# Designing a minibinder for an ACT domain-containing protein

A tryptophan lies on the strands of the target, an ACT domain-containing protein from Rhodospirillales, in a site it shares with histidines, arginines and nonpolar side chains. A 67-residue minibinder faces these strands with its second and third helices.

Target sequence: MSDDVQSTVSVRFMLDADVAPGLLSRLLQPYAKRDLVPDRMWSHRAGDILHVEIAMEAMPAEYVHVVEGNLRQVVGVRNVVRIARPCLRQVA

Starting binder: SKEEEVIAKIKELESLVKNYDLSDSIRDSSEYIIEFTKEASPEEASSSEKIKLLEWALNFAKSRINQ

Structure prediction before any mutation:
Amino acid sequence: MSDDVQSTVSVRFMLDADVAPGLLSRLLQPYAKRDLVPDRMWSHRAGDILHVEIAMEAMPAEYVHVVEGNLRQVVGVRNVVRIARPCLRQVA
Amino acid sequence: SKEEEVIAKIKELESLVKNYDLSDSIRDSSEYIIEFTKEASPEEASSSEKIKLLEWALNFAKSRINQ
């Protein structure tokens, strides 16, 4: 009971953005600001649109909404969707 | 209804994944979204949230197919 002080979630953000120099760097800033490291990231360009997924296996649950909000506010981002699932990983 | 729309979009996305040779990234993302939207309870994801996920995957897949 007391060992479950902070919960984490497996979260994937998927988004569309206008192609622009520095876009990917700006998408990573919400993670870097909070000392978070995504486990997987990919982007794929389709003409003037960039499709991006950023996944983190164990994000502190308290950060999910603020990271989402930061991603939505990056200039050029058109929409952001999220899959968040409970993470039952125990750290000994 | 939104539930009917979710079901229809799942079937549409499944069809694209089956009938087209998509890149590994869109295939992985599409399969993950299909599984999640089929399994998630209403508390985990509303029908509106499921529709947004499915629309993202459909739009990406279609942009690759309709070159």

All structures and binding effects here are model predictions, and experiments might show otherwise. Each round makes one or two swaps in the binder and compares the variant with the incumbent, the best design so far. Swaps carry forward only when the variant becomes the incumbent.

Round 1. Q: What does swapping Leu53 to Tyr in helix 3 do? A: It is predicted to impair binding. Leucine rests against the target's Val81 and Ile83, whereas the variant cannot be placed reliably. A larger, polar-tipped ring may fit this nonpolar patch poorly.

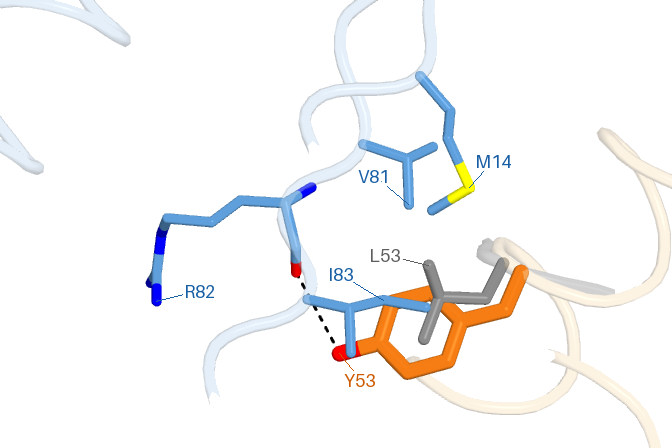
Leu53 to Tyr, with the old side chain gray, the new one orange, and target residues including Val81 and Ile83 blue. Each close-up shows one of several predicted models, with close polar atoms joined by dashes; some don't hold up in repeat predictions, and the text doesn't count them.

Round 2. Q: How does Ser63 to Asn in helix 3 fare? A: Computed binding is about unchanged. Serine grazes the target's Ala46 and His51, and asparagine only Ala46. Binder Phe60 also loses contact with target Trp42, at no evident net cost.

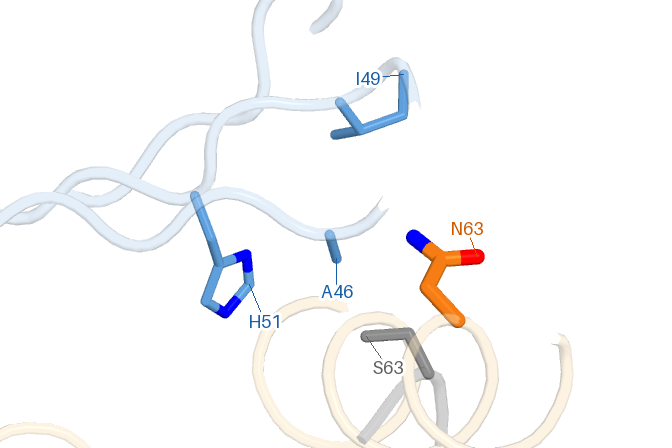
Ser63 to Asn beside target Ala46, Ile49 and His51.

Round 3. Q: What about Tyr32 to Trp in helix 2, with Ser63 to Gln? A: The calculation strongly disfavors the pair. Tyr32 lies against the target's Arg12 and Ile83, and the variant has no dependable bound arrangement. The bulkier ring may crowd those residues, but either swap could be responsible.

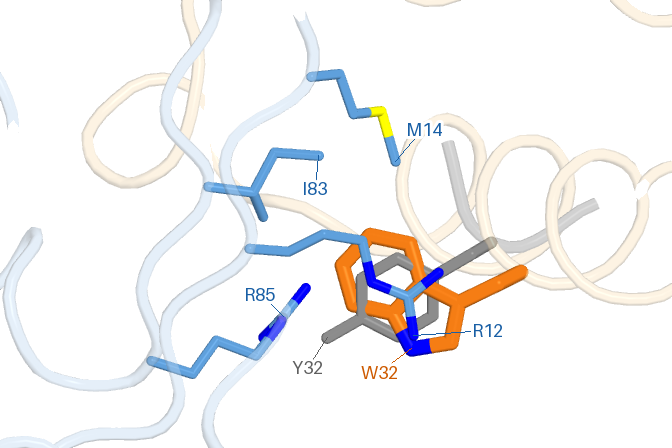
Tyr32 to Trp with target Arg12, Met14, Ile83 and Arg85.

Round 4. Q: What follows from Asp28 to Ile and Phe36 to Leu, both in helix 2? A: Computed binding goes down sharply. Asp28 forms salt bridges with target Arg12 and Arg40, while Phe36 covers target Ile83 and Arg85. The variant, whose placement is uncertain, loses a charge and a ring together, so their effects cannot be separated.

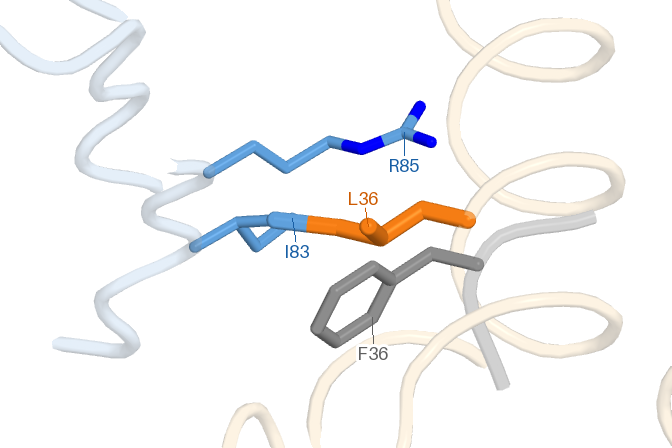
Phe36 to Leu next to target Ile83 and Arg85.

Round 5. Q: Suppose we swap Ser29 to Glu in helix 2, and Ser63 to Asp? A: The predicted effect is strongly negative. Ser29 hydrogen-bonds to the target's Glu53, and no convincing complex emerges after the swaps. Repulsion between two glutamates is plausible, though Asp63 may contribute.

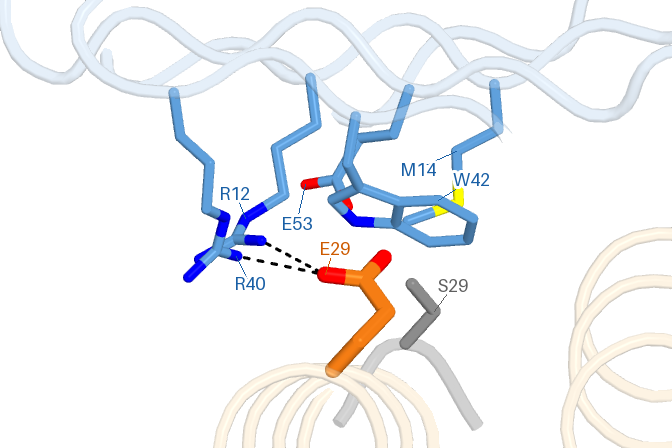
Ser29 to Glu near target Arg12, Arg40, Trp42 and Glu53.

Round 6. Q: How does Ser25 to Trp in helix 2 turn out? A: It is expected to reduce affinity greatly. The small serine sits against the target's Trp42, and the variant finds no reliable position. Aromatic rings can stack, but there is probably too little room here.

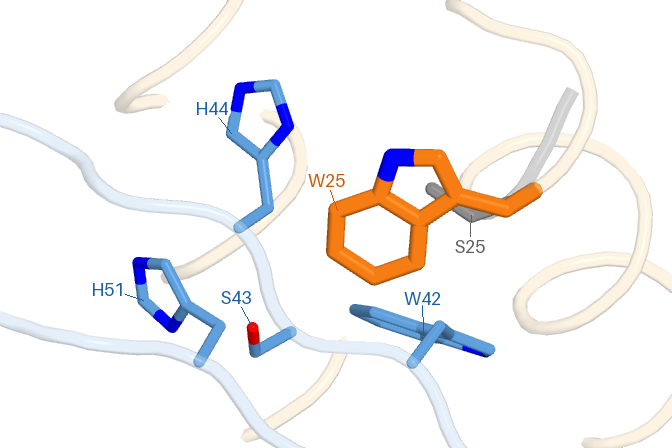
Ser25 to Trp, overlaid on the earlier design's pose, with target Trp42, His44 and His51.

Round 7. Q: What happens with Asp28 to Ser? A: Predicted binding stays about level. The salt bridges to target Arg12 and Arg40 disappear, and serine makes no lasting contact. Aspartate also sits near the target's negative Glu53, so relief of that repulsion may offset the lost attraction.

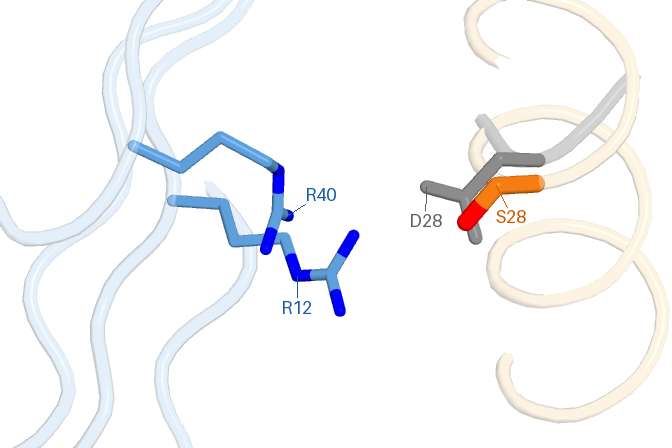
Asp28 to Ser opposite target Arg12 and Arg40.

Round 8. Q: What comes of Leu53 to Phe? A: It is disfavored by the calculation. Leucine's contact with target Val81 and Ile83 gives way to an uncertain placement. Since tyrosine fares similarly, ring size or shape is a likelier cause than the hydroxyl.

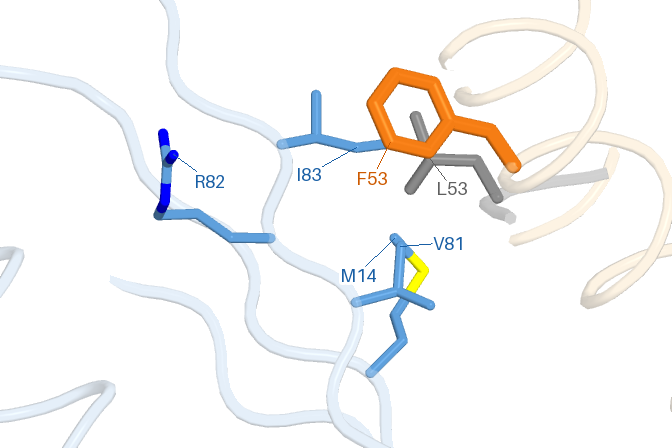
Leu53 to Phe with target Met14, Val81, Arg82 and Ile83.

Round 9. Q: And Glu49 to Asp in helix 3? A: The predicted effect is roughly neutral. Glutamate only brushes the target's Arg82, and the shorter aspartate has no consistent partner. So marginal a contact probably contributes little.

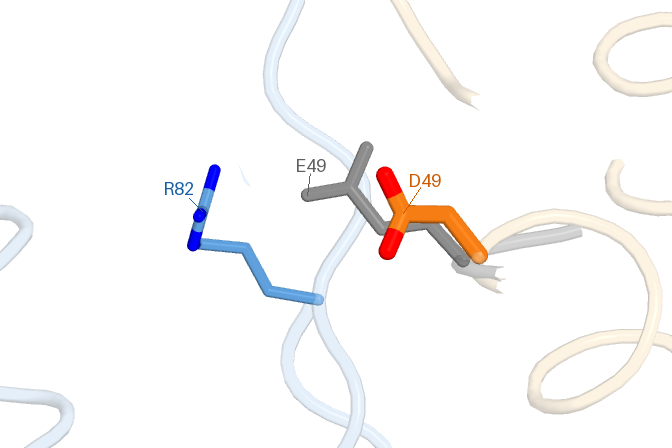
Glu49 to Asp near target Arg82.

Round 10. Q: What do Lys52 to Val and Phe60 to His do together in helix 3? A: They are predicted to impair binding. Lys52 just reaches target Val81, while Phe60 nestles among target Trp42, His44 and His51. The variant's bound position is unclear. Histidine may be too polar for this spot, but neither swap is tested alone.

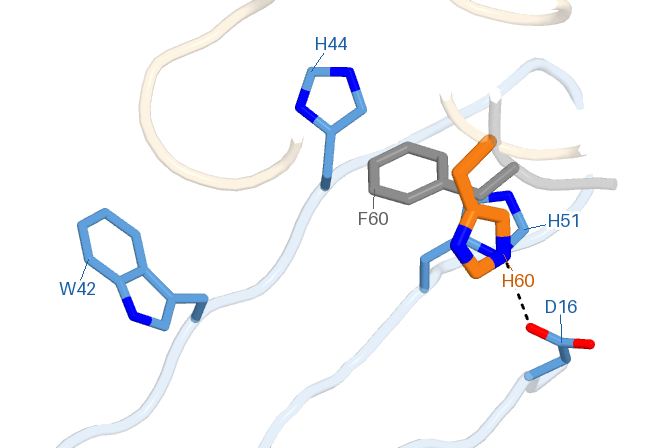
Phe60 to His among target Asp16, Trp42, His44 and His51.

Round 11. Q: What is the effect of Trp56 to Phe in helix 3? A: Computed binding goes down. Trp56 touches the target's Met14, Leu15 and Trp42, and hydrogen-bonds to its Asp16 and the Leu15 backbone. Phenylalanine is smaller and lacks the ring NH, which may explain why no trustworthy complex is modelled.

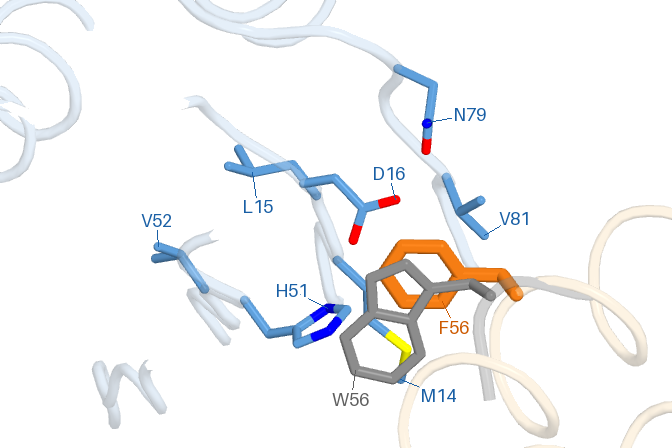
Trp56 to Phe with target residues including Met14, Leu15 and Asp16.

Round 12. Q: What about Ser25 to Asn, with Arg64 to Trp in helix 3? A: The pair is predicted to improve binding greatly, and the variant becomes the incumbent. Position 25 still meets target Trp42, and position 64 still meets target His44. Tryptophan may offer the histidine a broader surface, and asparagine may fill space without crowding, but the unchanged partners do not reveal which swap matters.

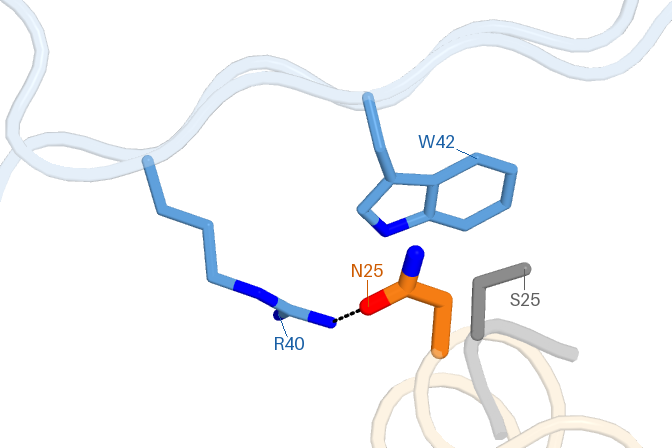
Ser25 to Asn beside target Arg40 and Trp42.

Round 13. Q: How do Tyr32 to Phe and Ile33 to Leu in helix 2 fare? A: They are expected to reduce affinity sharply. Tyr32 leans on target Arg12 and Ile83, and Ile33 on target Met14, whereas the variant has no well-defined placement. The missing hydroxyl, the shifted branch point or both may spoil a close fit.

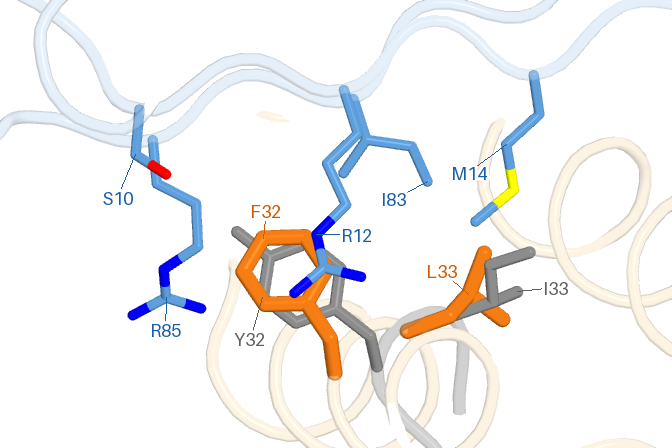
Tyr32 to Phe and Ile33 to Leu near target Arg12, Met14 and Ile83.

Round 14. Q: What does Asp28 to Glu do? A: Computed binding goes up, giving a new incumbent. Both acids bridge to target Arg12 and Arg40 and lie near target Glu53, so the contacts alone do not explain the gain. The longer side chain may reach the arginines with better geometry.

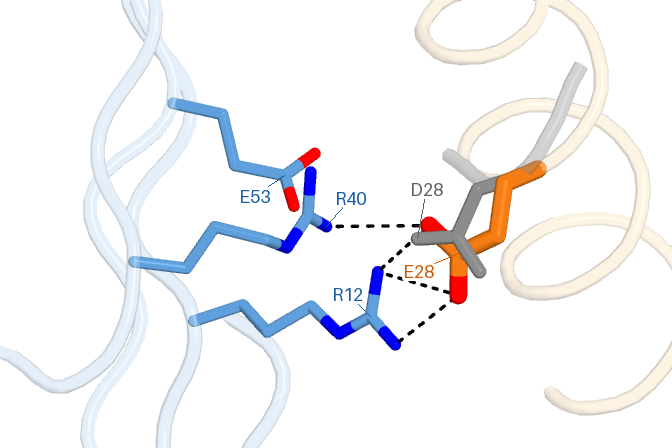
Asp28 to Glu with target Arg12, Arg40 and Glu53.

Round 15. Q: Suppose we swap Phe36 to Tyr? A: Predicted binding hardly moves. In this incumbent phenylalanine touches target Ile83, and tyrosine adds contact with target Arg85. Either ring seems to serve, and Phe36 stays.

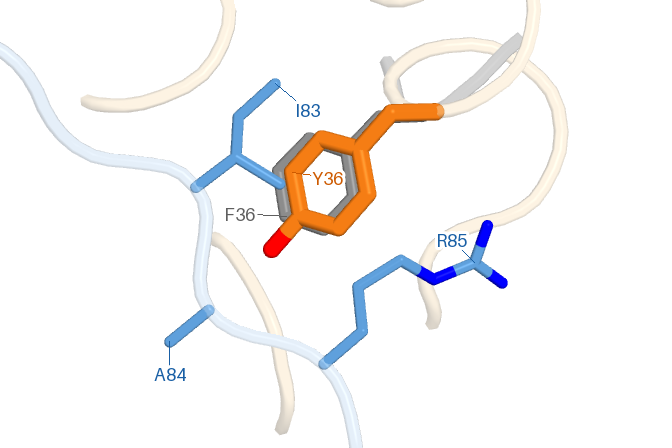
Phe36 to Tyr alongside target Ile83, Ala84 and Arg85.

Round 16. Q: What happens with Phe60 to Val? A: The calculation strongly favors it, and it joins the incumbent. Valine keeps contact with target Trp42 and His51 but gives up His44. Elsewhere, binder Asn25 gains a hydrogen bond to target Arg40, while target Trp42 gains a contact with binder Ile26 and a hydrogen bond with binder Ser29. The smaller nonpolar side chain may let helix 2 settle closer.

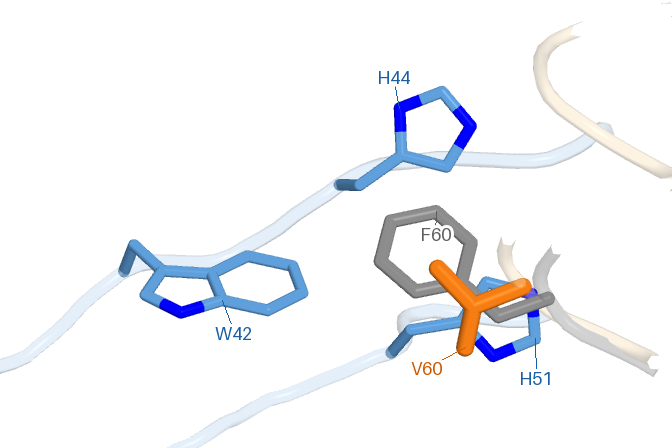
Phe60 to Val among target Trp42, His44 and His51.

Round 17. Q: What comes of Gln67 to His in the binder's tail? A: Expected affinity is much the same, so Gln67 stays. Glutamine hydrogen-bonds to target His44 and the backbone of target Arg45, while histidine holds no stable contact. Bonds from a presumably mobile chain end may be worth little.

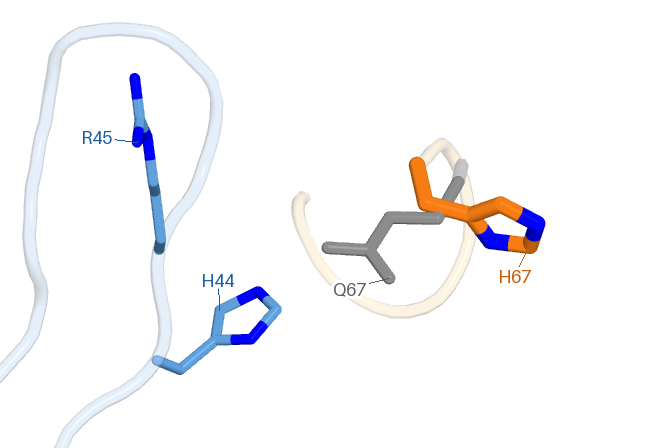
Gln67 to His near target His44 and Arg45.

The best design overall comes from round 16. It carries Ser25 to Asn, Asp28 to Glu, Phe60 to Val and Arg64 to Trp, has a confidently modelled interface, and is predicted to bind far better than the start.

Final binder: SKEEEVIAKIKELESLVKNYDLSDNIRESSEYIIEFTKEASPEEASSSEKIKLLEWALNVAKSWINQ

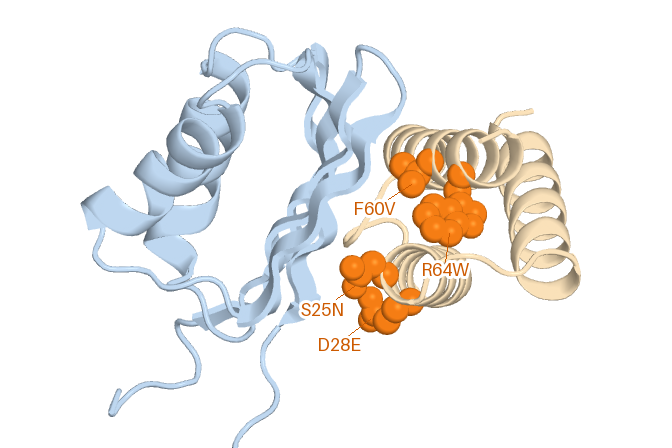
The final complex, with the target pale blue, the binder pale orange, and side chains that differ from the start as orange spheres.

What does this target want from a binder? On helix 3, the predictions favor Trp56 for both nonpolar contact and hydrogen bonding, Leu53 against target Val81 and Ile83, and a compact Val60 beside target Trp42 and His51. Trp64 against target His44 and Asn25 against target Trp42 are favored as a pair. On helix 2, they favor the long acidic Glu28 facing target Arg12 and Arg40, a small polar Ser29 by target Glu53, Tyr32 and Ile33 kept together, and either Phe or Tyr at position 36. Binder positions 49, 63 and 67 tolerate the single swaps tried.

The predictions argue against aromatic rings at binder position 53, tryptophan at 25 and a smaller ring at 56. Less certainly, because the evidence comes from paired swaps, they also disfavor an acid at 29, tryptophan at 32 and histidine at 60.